# Substitutions in a minibinder against a DUF2195 domain-containing protein

The target sequence, from a DUF2195 domain-containing protein of Gammaproteobacteria, is: MAVLKYSLLLLSLIPVYSQAITSKEIVIENKLSSCINIKASEIFYVDGMPILEVSNQIIKPSSECGCRSLISEYSSNLVMDGYESRLLTAKLIFEGEKSKFPLATSNKIIGDYSVLIKIYCALPD

The starting sequence of the 93-residue minibinder is: DFEFRVDFDEELEEEFDEDDDPYGAALAAAKRMMMRFSKAMGSSARVYIYDDDDDDDDDDYDYVVEVEVGNYYIRLNDFFRLFRREYRRRRRQ

Predicted starting complex, target first:
């Protein structure tokens, strides 16, 4: 009885580690998927700024997906209860096999919310 | 309307005290943002801050912050509202 009691208590203390690392959910809505395949990899931080590393596979130029130029755009959005809050937008030309997507100016803004990344043709100014 | 930019290659000596001047605080924040984006992206960065108020909101102006780094052009939506709220909170403490 006492030995089983000690073993159970030790096992119950371990689950605390499972909550030490909060994994953000990243959802990608890619309207350009026939030209550019985007796969999220990891989030890293530069002085508290969250940056998503993505793998790009460039299949064909964005102009062949209905874009009027080679310029693409993504937006980073917080997903809250029935509400999206835009954090930033970025215009870029995809090149190479990897891109870095800044998500916000600070990870404090994101907290535990999911992030929705929308990828689409850049609009003219 | 006004616009200024902070160029990493021509950094000025700090002439503003963040605690006592909201425009000096914005300049310091822009310098930090420029350096963070430059470090993250591996390119020099430029930051533009300008007044996007052509409406009659007479409480606070909404500033726009944009970052040009490498082949990216980034608009930081709501950044300046968060900054101004933090600045006001610090002044009251």
């Amino acid at each position: 009885m006492a030995v089983l009691k000690y073993s159970l208590l030790l096992l119950s203390l371990i689950p605390v580690y499972s909550q030490a690392i909060t994994s953000k959910e990243i959802v990608i809505e890619n309207k350009l998927s026939s030209c550019i395949n985007i796969k999220a990899s990891e989030i890293f931080y530069v002085d508290g700024m969250p940056i998503l590393e993505v793998s790009n596979q460039i299949i064909k130029p964005s102009s062949e997906c209905g874009c009027r130029s080679l310029i693409s755009e993504y937006s980073s959005n917080l997903v809250m209860d029935g509400y999206e809050s835009r954090l930033l937008t970025a215009k870029l030309i995809f090149e190479g096999e990897k891109s870095k997507f800044p998500l916000a100016t600070s990870n404090k803004i994101i907290g535990d919310y999911s992030v929705l990344i929308k990828i689409y043709c850049a609009l003219p100014d | 309307d006004f616009e200024f930019r902070v160029d990493f290659d021509e950094e000025l000596e700090e002439e503003f005290d963040e605690d006592d001047d909201p425009y000096g605080a914005a300049l310091a924040a822009a310098k930090r943002m420029m350096m963070r984006f430059s470090k993250a992206m591996g390119s020099s960065a430029r930051v533009y801050i300008y007044d996007d108020d052509d409406d009659d909101d007479d409480d606070d102006y909404d500033y726009v912050v944009e970052v040009e780094v490498g082949n990216y052009y980034i608009r930081l939506n709501d950044f300046f509202r968060l900054f101004r709220r933090e600045y006001r909170r610090r002044r009251r403490q």

The site has two main parts. The binder's fourth strand and the following loop pair with the target strand running through Leu87, Thr89 and Lys91. Its first helix rests against target Val46, Met49, Ile51, Lys100, Pro102 and Thr105. All structures and outcomes here are computational predictions, untested by experiment.

## Design 1: A40D

Binder Ala40, in the first helix, lies against target Val46 and Ile51. Versus the starting design, A40D is predicted to bind worse and is dropped. Aspartate forms a salt bridge with target Lys100 and touches Phe44, but leaves Val46 and Ile51. The ion pair probably cannot repay the cost of placing charge in a nonpolar patch.

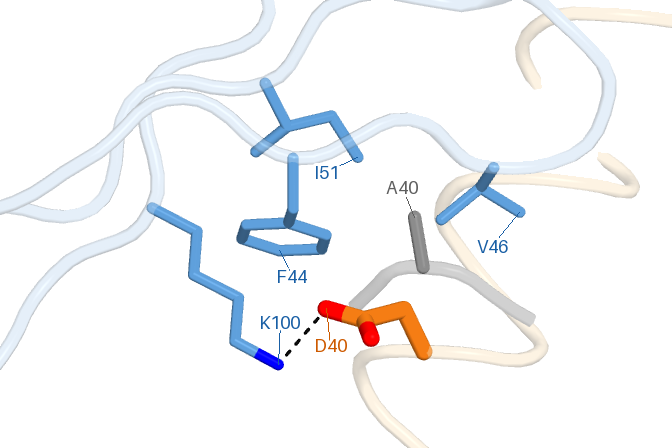
A40D with target Phe44, Val46, Ile51 and Lys100, showing the old side chain in gray, the new one in orange and target residues in blue. Throughout, dashed lines are the polar contacts of just the one model drawn; some don't hold up in repeat predictions, and the text doesn't count them.

## Design 2: R36D, N71Q, D78E

Binder Arg36 hydrogen-bonds to the backbone of target Asp47 and Thr105, Asn71 bonds to Ile93 and Glu95, and Asp78 grazes Ser85 and Arg86. The likely effect is that predicted binding gets neither stronger nor weaker, so the starting design stays. Asp36 sits near the like-charged target Asp47, Gln71 only touches Glu95, and Glu78 makes no lasting contact. The lost hydrogen bonds appear dispensable.

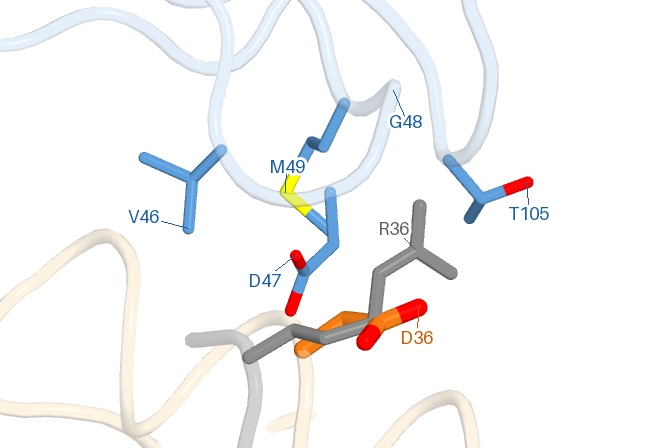
R36D with target Val46, Asp47, Met49 and Thr105.

## Design 3: R36Y, M41K, F79P

Binder Arg36 lies along target Asp47 and Met49, Met41 against Lys100 and Pro102, and Phe79 against Thr105. With these substitutions the predicted interaction is severely undermined, and they are discarded. No reliable bound structure emerges. Lys41 might repel target Lys100, and proline might distort the binder's second helix, but the effects cannot be separated.

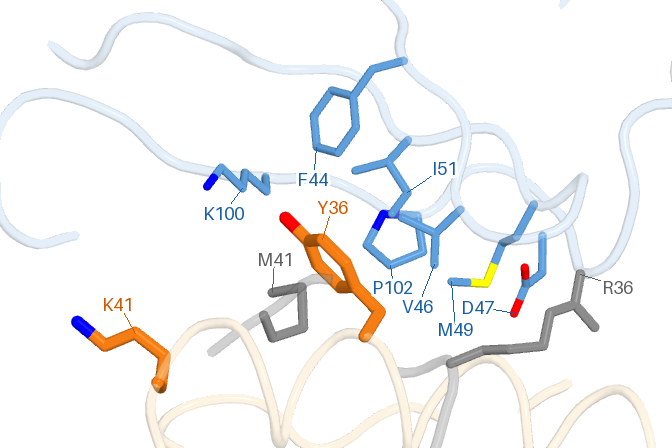
R36Y and M41K with target Asp47, Met49, Lys100 and Pro102.

## Design 4: M33L, A40F, Y73F

Binder Met33 touches target Thr105, Ala40 touches Val46 and Ile51, and Tyr73 pairs through its backbone with Lys91. This set matches the best design so far in predicted binding and is not kept. Leu33 and Phe73 preserve the old contacts. Phe40 spreads over target Met49, Ile51, Lys100 and Pro102 while binder Met41 loses its contacts, so the ring may simply take over from its neighbour.

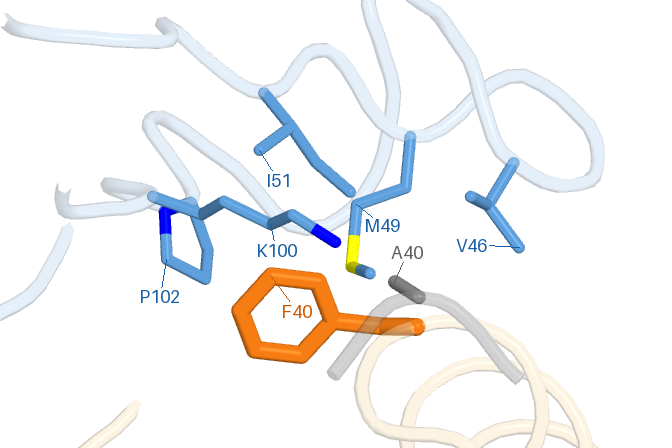
A40F with target Val46, Met49, Ile51, Lys100 and Pro102.

## Design 5: R36H, I74S, R75Q

Besides Arg36, next to target Asp47, this design alters two binder strand residues: Ile74, against target Leu88 and Ala90, and Arg75, paired with Thr89. The predicted interaction with this variant suffers greatly, and it is dropped. Its placement on the target is uncertain. Serine would remove hydrophobic cover from Leu88 and Ala90, a plausible cause that is not tested alone.

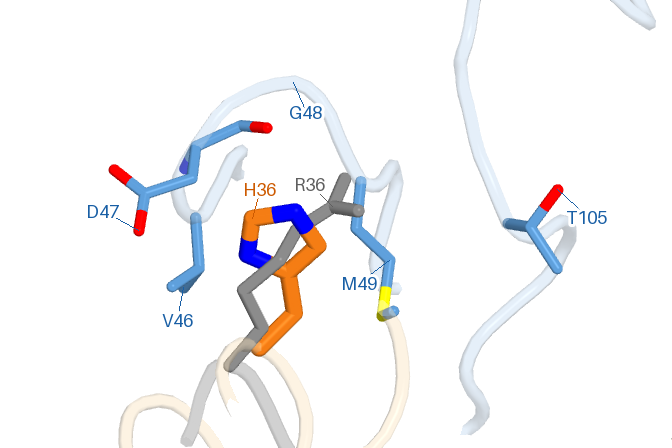
R36H with target Val46, Asp47, Met49 and Thr105.

## Design 6: L76Y

Binder Leu76, in the pairing strand, sits against target Leu88 and Thr105. Versus the best design so far, L76Y is predicted to bind far worse and is rejected. This substitution alone leaves no dependable model of the complex. The space probably suits leucine but cannot take a longer, rigid ring with a polar tip.

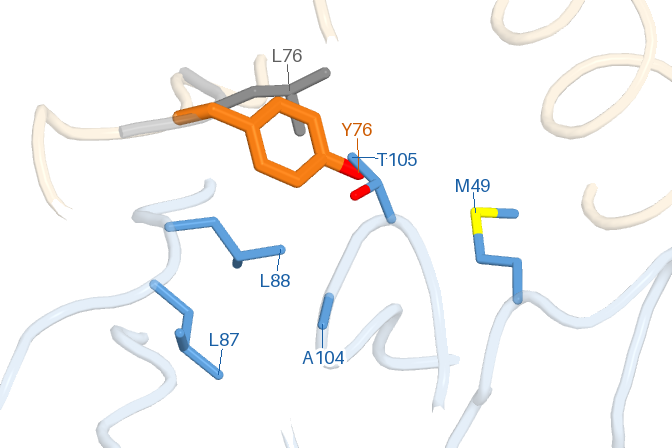
L76Y with target Met49, Leu87, Leu88 and Thr105.

## Design 7: Y72M, R85M, R92A

Binder Tyr72 touches target Leu92 and Lys100 and hydrogen-bonds to the Lys100 backbone. Arg85 and Arg92, in the binder's second helix, have no lasting target contact. The likely effect is that predicted binding gets stronger, and all three substitutions are carried forward.

Met72 nestles among target Tyr74, Leu92, Phe101 and Pro102, while binder Met85 and Ala92 stay clear of the target. Binder Asp78 now touches target Leu87 and bonds to the Thr105 backbone. Flexible methionine may suit the hydrophobic cluster better than tyrosine, although the loss of two positive charges could also contribute.

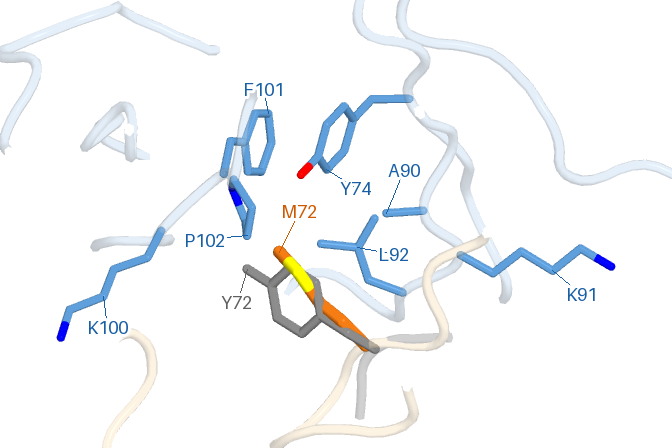
Y72M with target Tyr74, Leu92, Lys100, Phe101 and Pro102.

## Design 8: M41L

Binder Met41 rests against target Lys100 and Pro102. The predicted interaction is essentially undisturbed by M41L, and methionine stays. Leucine reaches the same residues, suggesting that either nonpolar side chain can cover the proline ring and the lysine's carbon chain.

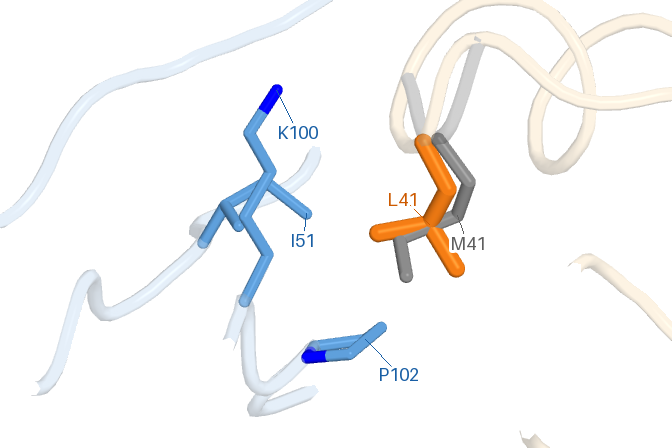
M41L with target Ile51, Lys100 and Pro102.

## Design 9: A40V, M72L, L82R

Binder Ala40 touches target Val46 and Ile51, Met72 occupies the cluster around Leu92, and Leu82 meets Ile109. The set underperforms the best design so far in predicted binding and is set aside. Val40 adds target Met49, but Leu72 loses Tyr74 and Phe101, and Arg82 only brushes Ile109. Shorter reach at 72 or charge at 82 could be responsible.

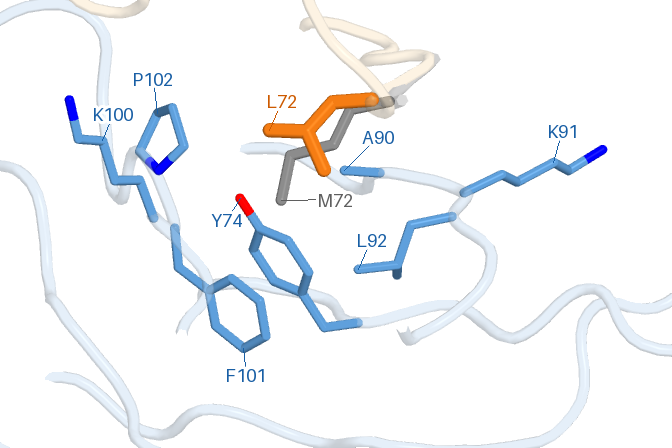
M72L with target Tyr74, Leu92, Phe101 and Pro102.

## Design 10: A29L

Binder Ala29, in the first helix, has no persistent contact with the target. The predicted interaction benefits from A29L, and this variant becomes the best design so far. Leucine also stays off the target. Elsewhere, binder Asn77 gains a hydrogen bond to the target Thr89 backbone and Met85 reaches Lys108, while Met72 loses Phe101 and Leu76 loses Leu88. The effect seems indirect, perhaps through the binder's own packing, and the contacts do not establish its cause.

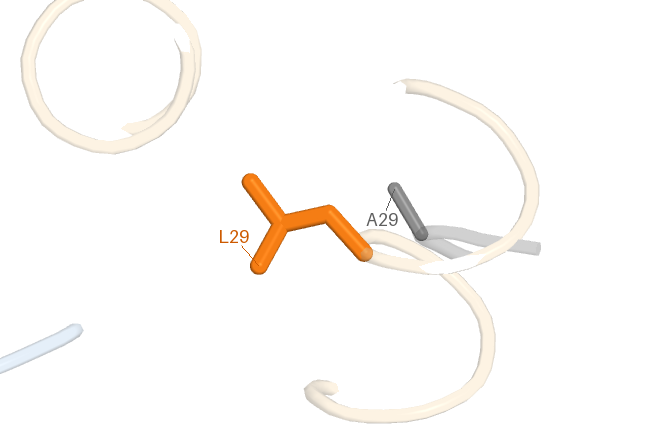
A29L, with no target residue close enough to be drawn.

## Design 11: N71R, D78Y, R81N

Binder Asn71 bonds to the target Ile93 backbone, and Arg81 to Ser85 and Arg86. Asp78 now pairs with the target Leu87 backbone and hydrogen-bonds to Thr105. Versus the best design so far, this variant is predicted to bind far worse and is discarded.

Arg71 gains a salt bridge with target Glu95, and Tyr78 still bonds to Thr105. However, Tyr78 loses Leu87, Asn81 disengages, and binder Asn77 loses its bond to Thr89. Loosening at this end of the paired strand is a plausible cause, though no single substitution can be blamed.

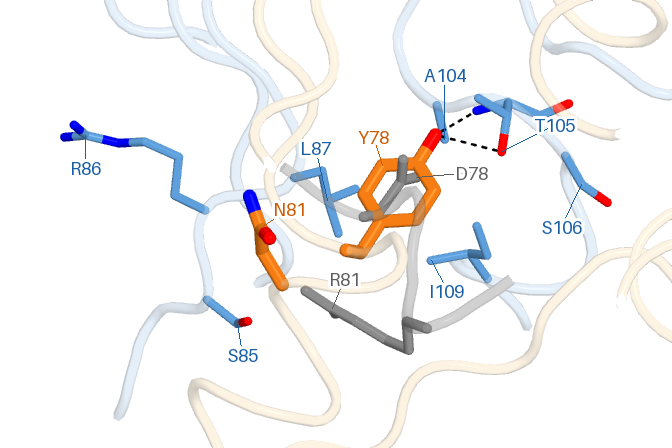
D78Y and R81N with target Ser85, Arg86, Leu87, Thr105 and Ile109.

## Design 12: R36A, F37L, I49L

Binder Arg36 bonds to the backbone of target Asp47 and Thr105, Phe37 covers Met49 and Pro102, and binder Ile49 lies off the interface. Predicted binding becomes neither stronger nor weaker, and the set is not adopted. Ala36 keeps only target Met49, Leu37 retains both partners, and binder Leu49 remains uninvolved. Arginine's hydrogen bonds again appear unnecessary.

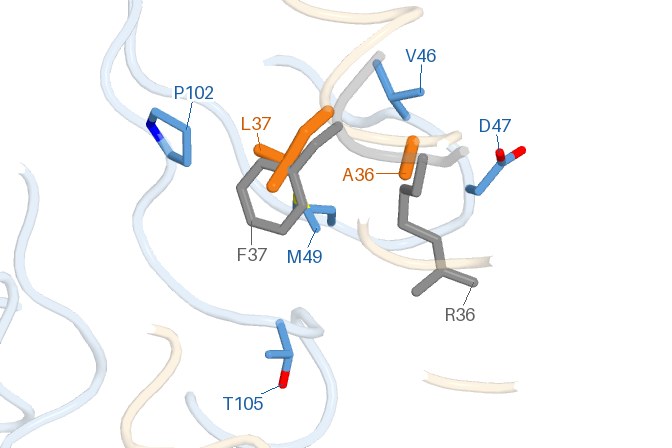
R36A and F37L with target Asp47, Met49, Pro102 and Thr105.

## Design 13: N71Y

Binder Asn71, just before the pairing strand, hydrogen-bonds to the target Ile93 backbone. N71Y leaves the predicted interaction about as it was, and asparagine stays. Tyrosine instead touches target Leu92 and bonds to the Lys100 backbone, apparently an even exchange.

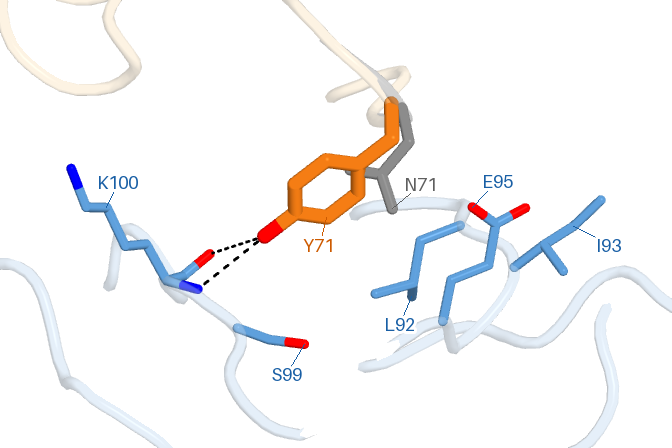
N71Y with target Leu92, Ile93, Glu95 and Lys100.

## Design 14: R36A, M41F, N77E

Binder Arg36 bonds to target Asp47 and Thr105, and Met41 covers Lys100 and Pro102. Asn77 lies along Arg86 to Leu88 and bonds to the backbone of Leu87 and Thr89. The set matches the best design so far in predicted binding and is not retained. Ala36 makes only glancing contact, and Phe41 keeps methionine's partners. Glu77 preserves the Leu87 pairing and forms a salt bridge with target Arg86, which may offset the lost Thr89 bond.

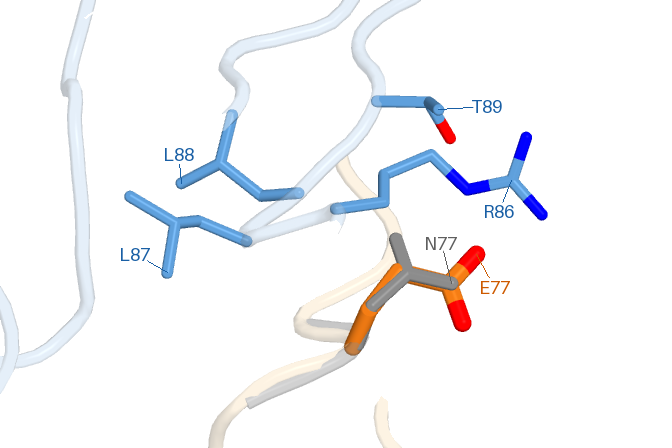
N77E with target Arg86, Leu87, Leu88 and Thr89.

## Design 15: A40Q

Binder Ala40 touches target Val46 and Ile51, and its backbone bonds to Lys100. The predicted interaction suffers with A40Q, which is dropped. Glutamine keeps these contacts and reaches target Phe44, but binder Arg36 loses Met49 and Thr105, and Met41 loses Pro102. Since phenylalanine is tolerated here in design 4 and aspartate is not in design 1, polarity is a likelier problem than size.

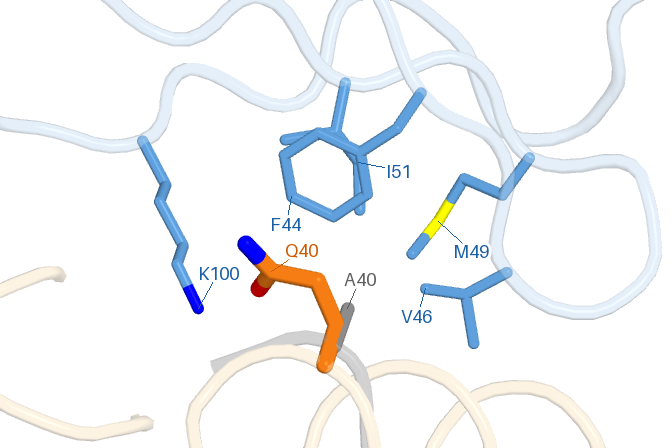
A40Q with target Phe44, Val46, Ile51 and Lys100.

## Design 16: A40V

Binder Ala40, facing target Val46 and Ile51, is now replaced by valine alone. Versus the best design so far, A40V is predicted to bind about equally well, and alanine stays. Valine keeps the same partners, although binder Met41 loses its own. This fits a preference for nonpolar residues and suggests that the decline in design 9 involves its other substitutions.

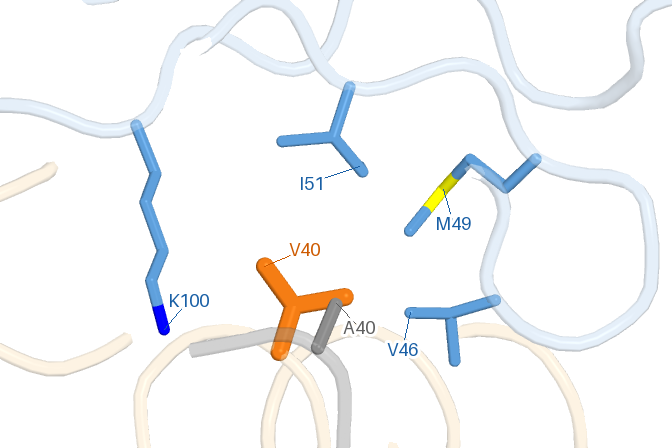
A40V with target Val46, Met49, Ile51 and Lys100.

## Design 17: D78T

Binder Asp78 pairs with the target Leu87 backbone, hydrogen-bonds to Thr105 and touches Ile109. The likely effect of D78T is that predicted binding gets weaker, so it is rejected. Threonine loses these bonds and only skims the surface, while binder Asn77 loses its bond to Thr89. Aspartate probably anchors this loop. Its replacement by glutamate in design 2 may be harmless because those bonds are absent from the starting design.

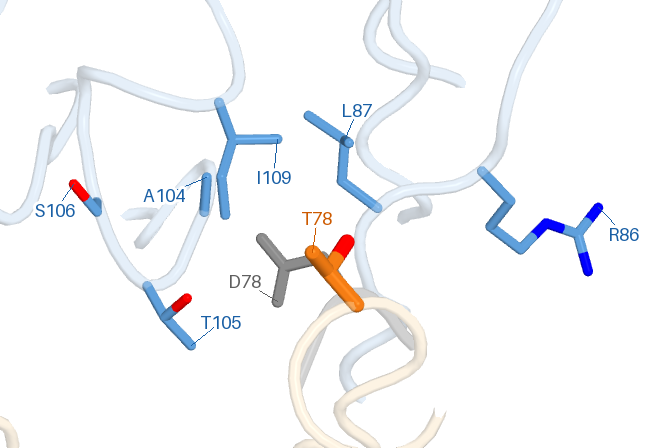
D78T with target Arg86, Leu87, Thr105 and Ile109.

## Design 18: F37M

Binder Phe37 lies across target Met49 and Pro102. The predicted interaction is largely undisturbed by F37M, which is not adopted. Methionine reaches both residues, as leucine does in design 12, so an aromatic ring seems unnecessary.

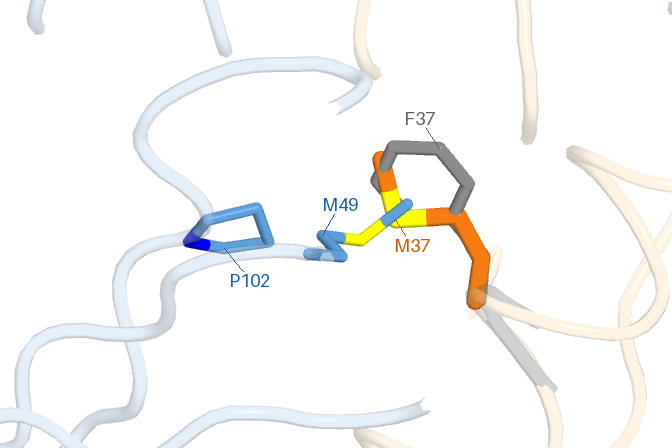
F37M with target Met49 and Pro102.

## Design 19: F37V

Binder Phe37, against target Met49 and Pro102, is next shortened to valine. F37V matches the best design so far in predicted binding, and phenylalanine stays. Valine reaches only Met49, but binder Ile74 now touches Pro102, which may compensate.

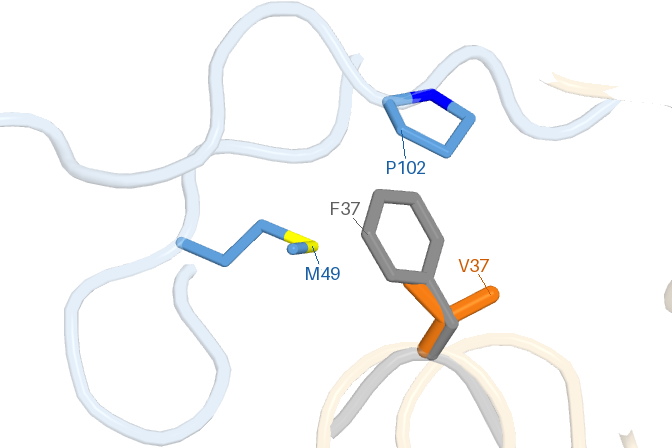
F37V with target Met49 and Pro102.

## The final design

The best overall is design 10, carrying A29L, Y72M, R85M and R92A. It is predicted to bind far better than the starting design, and its interface is modelled with confidence.

Its sequence is: DFEFRVDFDEELEEEFDEDDDPYGAALALAKRMMMRFSKAMGSSARVYIYDDDDDDDDDDYDYVVEVEVGNMYIRLNDFFRLFRMEYRRRRAQ

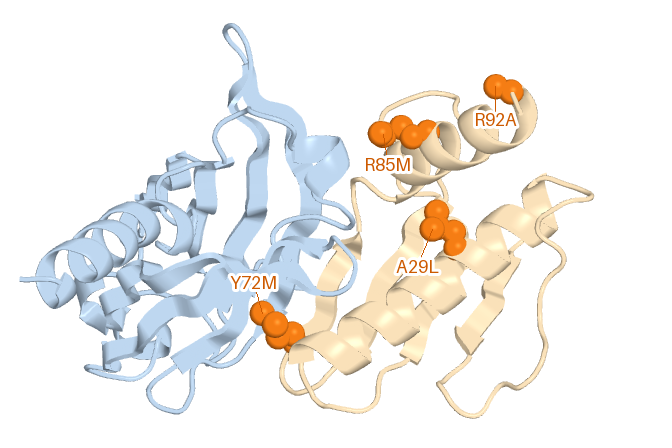
The whole final complex, with the target in pale blue, the binder in pale orange and the side chains that differ from the start as orange spheres.

## What the predictions favor

The predictions favor a binder whose residues 73 to 78 pair through their backbone with target Lys91, Thr89 and Leu87, supported by nonpolar side chains. Leucine suits binder position 76, and Ile74 covers target Leu88 and Ala90. Methionine at 72 reaches target Tyr74, Leu92 and Pro102, though its benefit is seen only together with R85M and R92A. At the far end, Asp78 bonds to target Thr105, with Arg81 engaging Ser85 and Arg86 nearby.

In the first helix, binder positions 37, 40 and 41 accept nonpolar residues of varied size against target Val46, Met49, Ile51 and Pro102. Leucine is favored over alanine at 29 despite lying off the interface. Positions 36 and 71 can give up their original hydrogen bonds at little predicted cost.

The clearest substitutions to avoid are tyrosine at 76, aspartate or glutamine at 40, and threonine at 78. Serine at 74, lysine at 41 and proline at 79 are suspect, but appear only in combinations. No design that adds a salt bridge at a substituted position improves predicted binding, so the predictions favor preserving strand pairing and nonpolar fit over adding charge pairs.